# Reviewing minibinder replacements against a Chloroflexota nucleotidyltransferase

The target is a nucleotidyltransferase family protein from a Chloroflexota bacterium.

Target sequence: MRRAENPIRETHRRVAAIVTAAGAGARLHGAIKQLLEWRGATMIENALEIVARADVNERVVVLGAHAEKIRAVIKPARGNWRVVMNSAWEEGHASSIRAGLSALAPNIDAAIFINADQPFLTPQVIDALIQRYRATDAPIVRAMYAGKPASPALFAREFFSALDALKGEEGGRAIIAQNAEKVERVAFEDARLGMDVDTLEEYERARIENGY

Starting binder: MSERKKRKYKIYQNGQRLRIELKDVPPDDAEIELRKLKDKGYNLYYLIDEEGNLVAINVEPKDGKELDVDEVEKAIDELLEKVEEYKKKRKKE

Here is the predicted structure of the unmutated complex.
Amino acid sequence: MRRAENPIRETHRRVAAIVTAAGAGARLHGAIKQLLEWRGATMIENALEIVARADVNERVVVLGAHAEKIRAVIKPARGNWRVVMNSAWEEGHASSIRAGLSALAPNIDAAIFINADQPFLTPQVIDALIQRYRATDAPIVRAMYAGKPASPALFAREFFSALDALKGEEGGRAIIAQNAEKVERVAFEDARLGMDVDTLEEYERARIENGY
Amino acid sequence: MSERKKRKYKIYQNGQRLRIELKDVPPDDAEIELRKLKDKGYNLYYLIDEEGNLVAINVEPKDGKELDVDEVEKAIDELLEKVEEYKKKRKKE
Repeated sequence: MRRAENPIRETHRRVAAIVTAAGAGARLHGAIKQLLEWRGATMIENALEIVARADVNERVVVLGAHAEKIRAVIKPARGNWRVVMNSAWEEGHASSIRAGLSALAPNIDAAIFINADQPFLTPQVIDALIQRYRATDAPIVRAMYAGKPASPALFAREFFSALDALKGEEGGRAIIAQNAEKVERVAFEDARLGMDVDTLEEYERARIENGY
Repeated sequence: MSERKKRKYKIYQNGQRLRIELKDVPPDDAEIELRKLKDKGYNLYYLIDEEGNLVAINVEPKDGKELDVDEVEKAIDELLEKVEEYKKKRKKE
């Protein structure tokens, strides 16, 4: 059951962006993934800038592994950021989802989850998912890149309890799989938009595709 | 303990989780006391708002530990006492 939109005098559903950046980057051989150089700054600063340009109502970043070093590097971008420090990051990805949800204002109708490790993501992708959500009231909206799903994914408030109940390394994918009939998909032809960086090889490949 | 006293903070319980809402707490002033609470066997998710203030702490026990509300409340009381001490020192210089 969707919550009534009582206190809103605005005409739009309110969406929060949650950037997950809490992982240790185990396959990066000691490098801090979020601090890898990208476009003259860092991977995490790139992700925050992309979200700062998107049409969202609230912006949350979740830090965990290396949180103190990462927080020292980042500054809240335009649009005011909330920072959640997740001391449970070692338990797995699900703890970062819970941490992000714990920071949302009560009047948020949906959350869009964005991985900090997609360096080619654009604000236009985020906006397209939000526009589809607002147009259809679909409770789940996800991106498809050249036929393959990847971050981001948007969940309406009715799914916050299910997201909060995830365990270990589970993520939104588990919820999507169980609710396929409720999922709106927004397709993008450029596979690069969904490219993630989990290894040094992937990082170097991303640099080549970015012109370095 | 089933009785809850009013504090300088708001506290809400949902099962094995506590949410503590705070005002006027610089996160650096709370760092040591938050670490002490974590070391007692709790996972913490704490929120720093857009102005740089620590405004919420969500507390849940790690595997094998049961939530001890009195223990957490005592830790938050000590945290707030330390924050006030640090604020007073900064005003006096």

Every structure and outcome here is computed rather than measured, so effects on binding are at best plausible estimates.

## Arg19Thr and Ile48Phe

Together, Arg19Thr in binder strand 2 and Ile48Phe in strand 3 are predicted to diminish binding sharply. Thr19 loses arginine's hydrogen bond to the backbone of target Ser102. Phe48 keeps isoleucine's contacts with target Arg71 and Met85 and its backbone bond to Val83, which it now also rests against. The lost bond or the ring's bulk could be responsible. The starting design remains the running best.

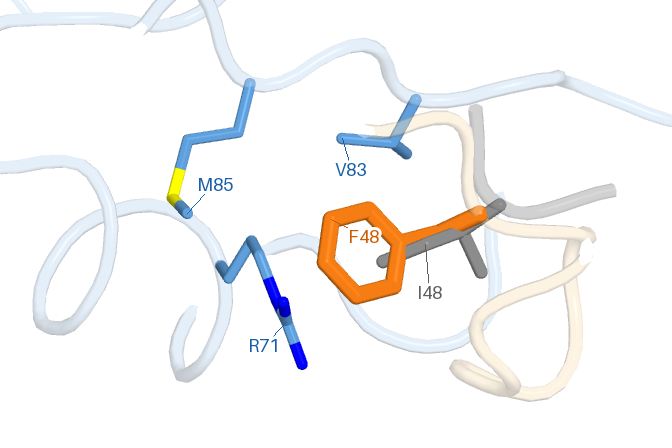
Ile48Phe, with the old side chain gray, the new one orange, and target Arg71, Val83 and Met85 blue. The close-ups each come from a single predicted structure, whose polar contacts are dashed; the text follows the consensus of the predictions, so the two can differ.

## Arg19Gly and Glu50Met

The mutant combining Arg19Gly with the loop replacement Glu50Met is disfavored by the calculation and set aside. Position 19 again loses its bond to target Ser102. Glu50 lies against target Asn80, Trp81 and Arg82, forming a salt bridge with the arginine, whereas methionine touches Pro76 and Trp81. Lost polar contacts may matter, as may glycine's flexibility within a strand.

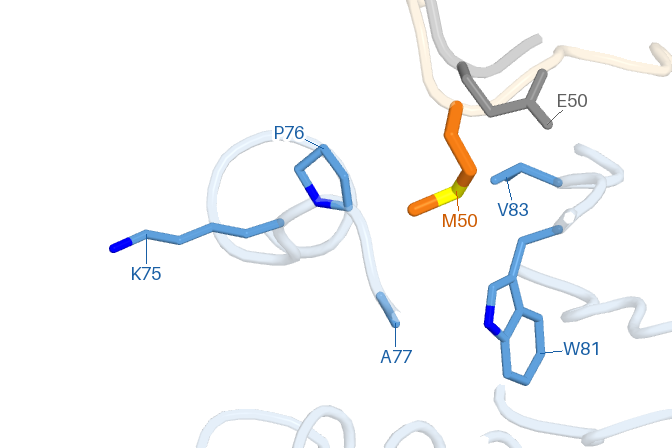
Glu50Met near target Pro76 and Trp81, with the old binder laid onto the new pose.

## Leu47Tyr

Leu47Tyr, in strand 3, is expected to hurt badly, so leucine stays. Leucine nestles against target Arg82 and Ala103. Tyrosine keeps Ala103, trades Arg82 for Val84 and Ser102, and hydrogen-bonds to the serine, while binder Glu50 loses touch with target Trp81. The long, rigid ring probably fits this site poorly despite its added bond.

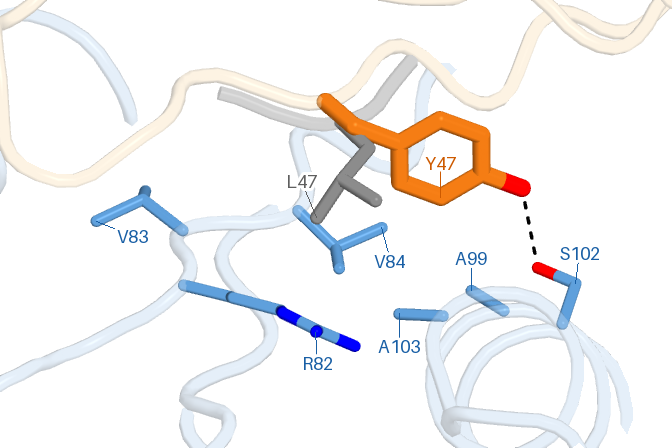
Leu47Tyr among target Arg82, Val84, Ser102 and Ala103.

## Asn43Tyr

Asn43Tyr, also in strand 3, is predicted to be tolerated without benefit. Both side chains touch target Ala88 and hydrogen-bond to Glu91, and the ring also leans on Glu91. Tyrosine seems to do much the same job, and the running best keeps asparagine.

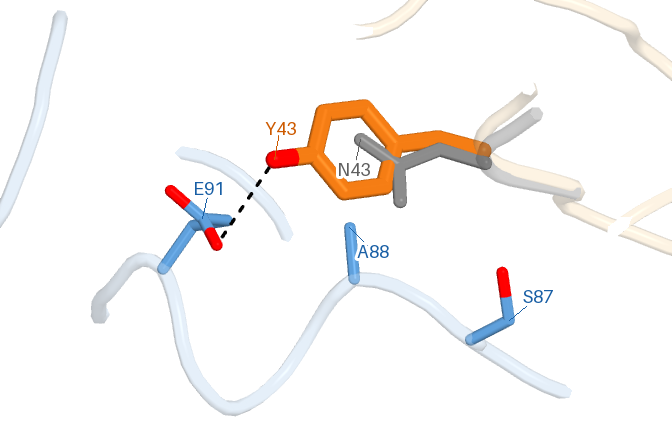
Asn43Tyr beside target Ser87, Ala88 and Glu91.

## Arg17Phe and Leu47Met

Pairing Arg17Phe in strand 2 with Leu47Met is predicted to be damaging, and neither is kept. Binder Arg17 forms a salt bridge with target Asp164, although it sits near the like charge of Arg98. Phenylalanine only grazes target Ser102. Methionine preserves leucine's contacts with target Arg82 and Ala103, which casts suspicion on the lost salt bridge, though the two effects are not separated.

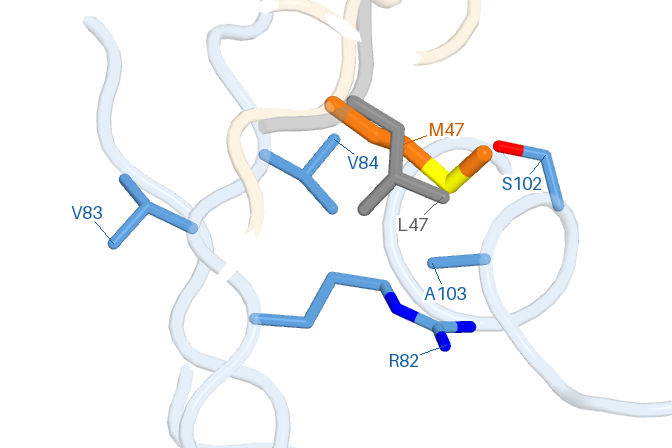
Leu47Met with target Arg82, Val84 and Ala103.

## Glu31Tyr

Glu31Tyr, in helix 1, leaves predicted binding about level and is not adopted. It removes a negative charge near target Glu68 and lays a ring against Glu68 and Met85. However, binder Arg19 loses its bond to target Ser102, and binder Leu47 parts from target Arg82, so gains and losses may cancel.

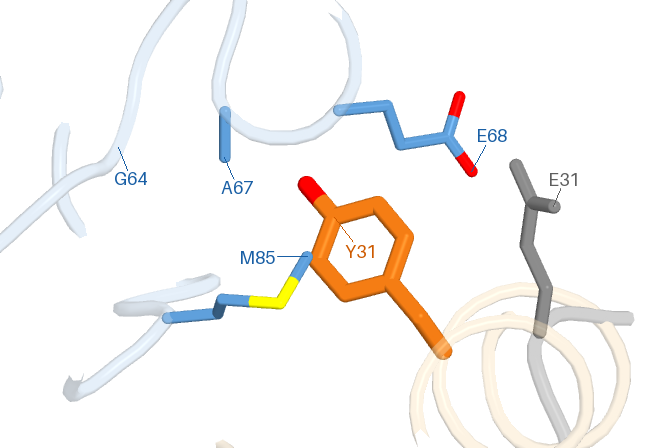
Glu31Tyr near target Glu68 and Met85, with the old binder superimposed on the new pose.

## Tyr45His and Asn58Leu

The calculation strongly disfavors Tyr45His in strand 3 combined with Asn58Leu in strand 4, and both are dropped. In the running best, Tyr45 covers target Asn86, Ala88 and Ala99, while binder Asn58 hydrogen-bonds to target Ser102. The mutant cannot be placed reliably on the target, so its contacts are unknown. Histidine offers less surface and leucine's side chain cannot hydrogen-bond, and either could contribute.

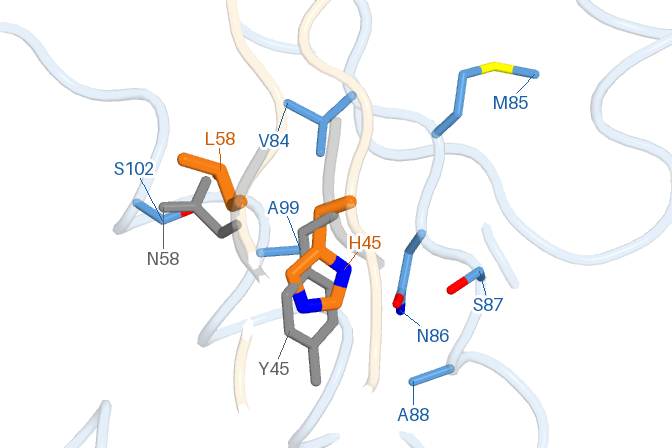
Tyr45His and Asn58Leu with target Asn86, Ala88, Ala99 and Ser102.

## Tyr46Val

Tyr46Val, in strand 3, is predicted to boost binding, and this mutant becomes the running best. Valine keeps the backbone hydrogen bond to target Met85 but, in this structure, lacks tyrosine's packing against it. The contacts do not explain the gain. One possibility is that beta-branched valine steadies the strand that pairs with the target.

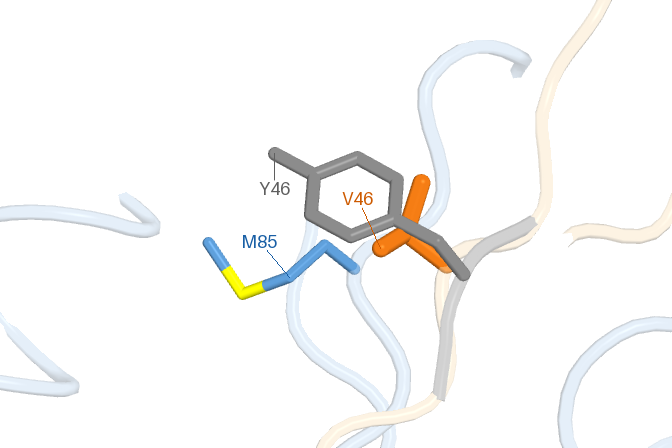
Tyr46Val opposite target Met85.

## Glu31Gln

Added to the Val46 design, Glu31Gln is expected to make little difference. Glutamine turns the like-charge pairing with target Glu68 into a hydrogen bond. As with tyrosine, relieving that repulsion brings no evident reward, suggesting that it costs little. Binder Glu31 stays.

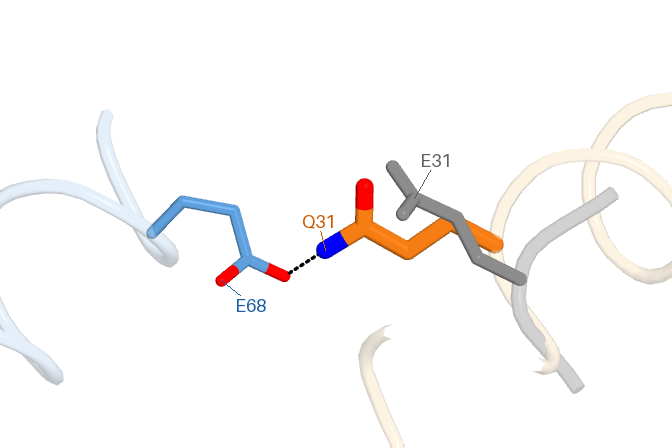
Glu31Gln next to target Glu68.

## Glu31Tyr and Glu50Asp

Glu31Tyr with Glu50Asp is predicted to diminish binding and is not carried forward. Tyr31 meets target Glu68, Met85 and Ser87. Asp50, like glutamate in the running best, touches target Asn80 and Trp81 and bonds to the Trp81 backbone. Binder Arg19 and Leu47 again lose their respective contacts with target Ser102 and Arg82. The shorter acid is a suspect because Glu31Tyr alone is neutral, but that comparison predates Val46.

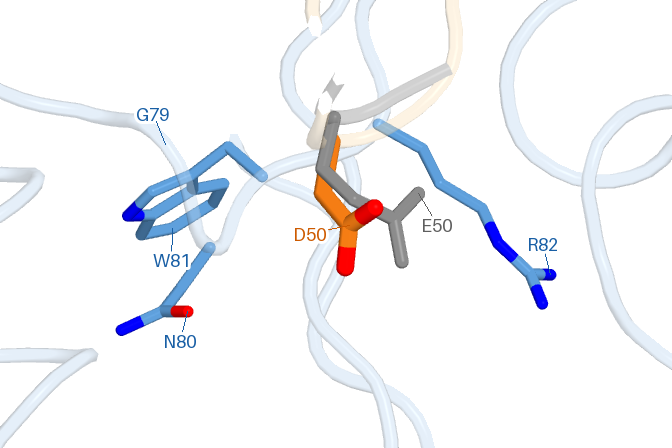
Glu50Asp alongside target Asn80, Trp81 and Arg82.

## Glu50Gln

The calculation is indifferent to Glu50Gln, so glutamate remains. Glutamine stops packing against target Trp81 but retains the backbone bond to it and the contact with Asn80. The negative charge appears dispensable when side-chain length is preserved.

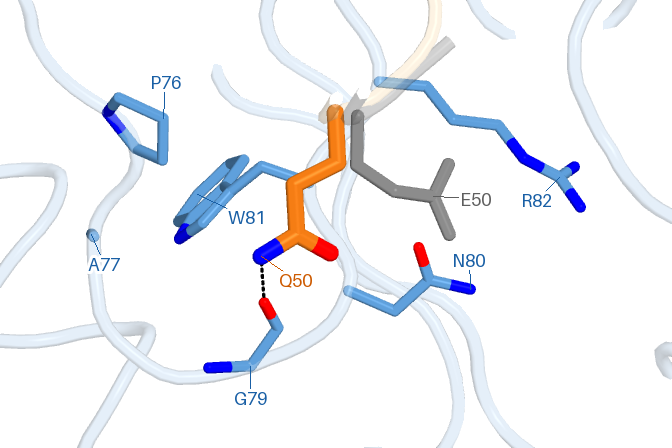
Glu50Gln with target Asn80, Trp81 and Arg82.

## Ile48Val

Ile48Val is expected to hurt, and the running best is unchanged. Valine keeps the backbone bond to target Val83 and settles against that residue, but no longer reaches Arg71 or Met85. Binder Glu50 also loses its packing against target Asn80 and Trp81. Isoleucine's extra carbon seems to help fill this site.

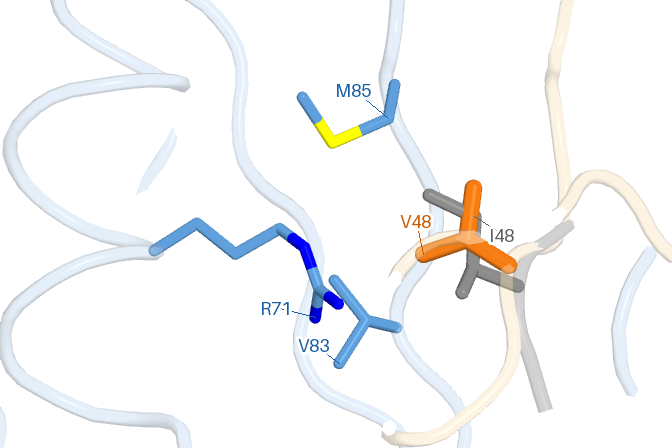
Ile48Val facing target Arg71, Val83 and Met85.

## Pro27Tyr and Asn43Val

Pro27Tyr in helix 1 and Asn43Val are jointly predicted to be tolerated, with no advantage, and are left out. Proline only brushes target Arg71, whereas tyrosine lies against Glu68, Arg71 and Met85 and hydrogen-bonds to Glu68. Binder Val43 still touches target Ala88 but loses the bond to Glu91. These changes may offset each other, or both may be minor.

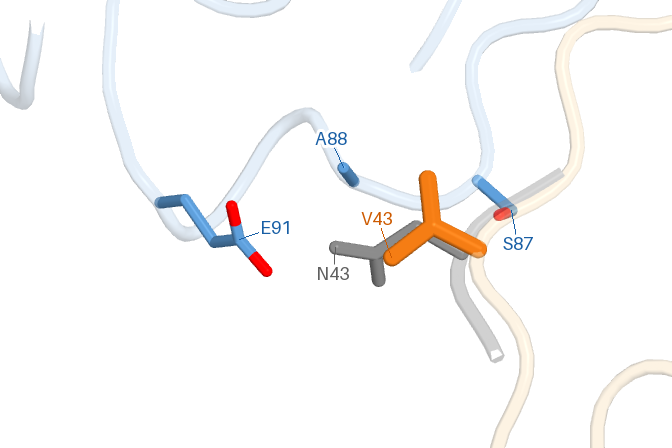
Asn43Val near target Ser87, Ala88 and Glu91.

## Ile48Trp

Ile48Trp is predicted to be severely damaging, so isoleucine is retained. Tryptophan has the same target partners, Arg71 and Met85, and the same backbone bond to Val83, so the contacts alone do not explain the drop. Taken with valine and phenylalanine, it suggests a site with a narrow size preference.

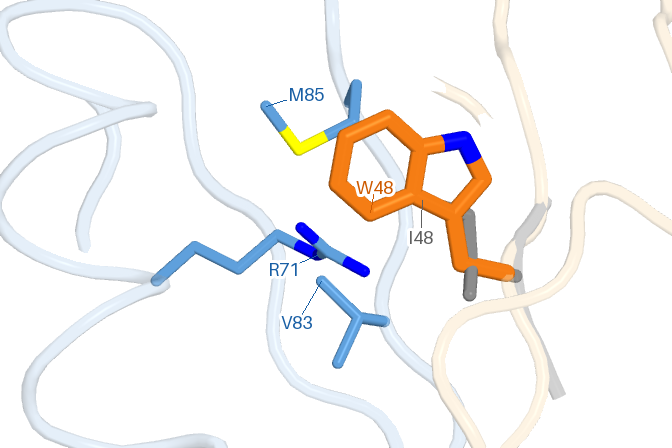
Ile48Trp against target Arg71, Val83 and Met85.

## Tyr45Phe and Ala75Gly

The mutant carrying Tyr45Phe and, in helix 2, Ala75Gly is favored by the calculation and becomes the running best. Tyr45 touches target Asn86, Ala88 and Ala99 and hydrogen-bonds to Arg98. Phenylalanine gives up that bond and Ala88, resting against Asn86, Arg98 and Ala99. Binder position 75 makes no consistent target contact before or after. A nonpolar ring may suit this patch better, but an indirect effect of glycine cannot be excluded.

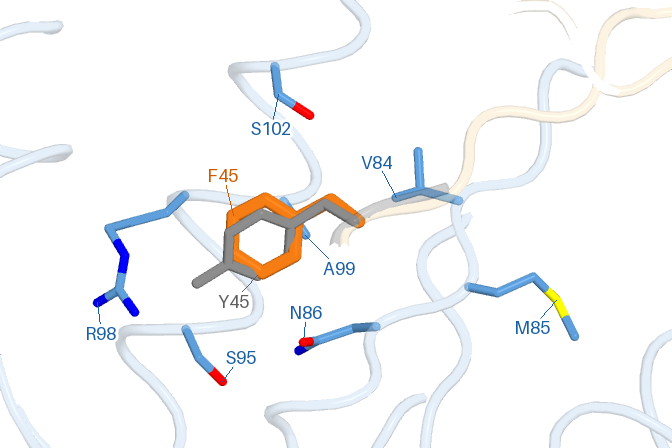
Tyr45Phe among target Asn86, Arg98 and Ala99.

## Tyr45Phe, Tyr46Val and Ala75Gly together

The best design overall carries these three replacements. It is favored over the start, and its interface is predicted with confidence.

Final binder: MSERKKRKYKIYQNGQRLRIELKDVPPDDAEIELRKLKDKGYNLFVLIDEEGNLVAINVEPKDGKELDVDEVEKGIDELLEKVEEYKKKRKKE

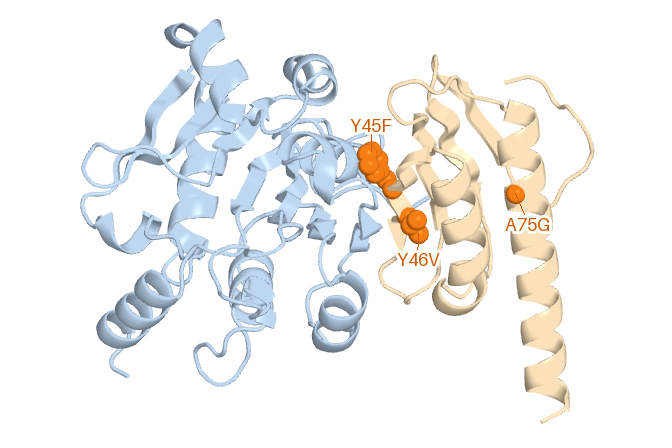
The whole final complex, with the target pale blue, the binder pale orange, and Tyr45Phe, Tyr46Val and Ala75Gly as orange spheres.

The predictions favor a binder strand that pairs with the target's strand and flanking loops, with backbone hydrogen bonds from binder positions 44, 46, 48 and 50 to target Ser87, Met85, Val83 and Trp81.

Along that binder strand, they favor a six-membered aromatic ring at 45 over target Asn86 and Ala99, and compact valine at 46, which does pack against target Met85 in the final structure. Leucine suits position 47, beside target Arg82 and Ala103, and isoleucine suits 48, beside target Arg71 and Met85. Position 50 accepts glutamate or glutamine. Binder Arg17, Arg19 and Asn58 are worth keeping for their polar contacts with target Asp164 and Ser102, although each is replaced only alongside another residue.

The calculations argue against tyrosine at 47 and against either aromatic bulk or a shorter side chain at 48. Binder positions 27, 31 and 43 appear more permissive, but added contacts there bring no predicted gain in binding.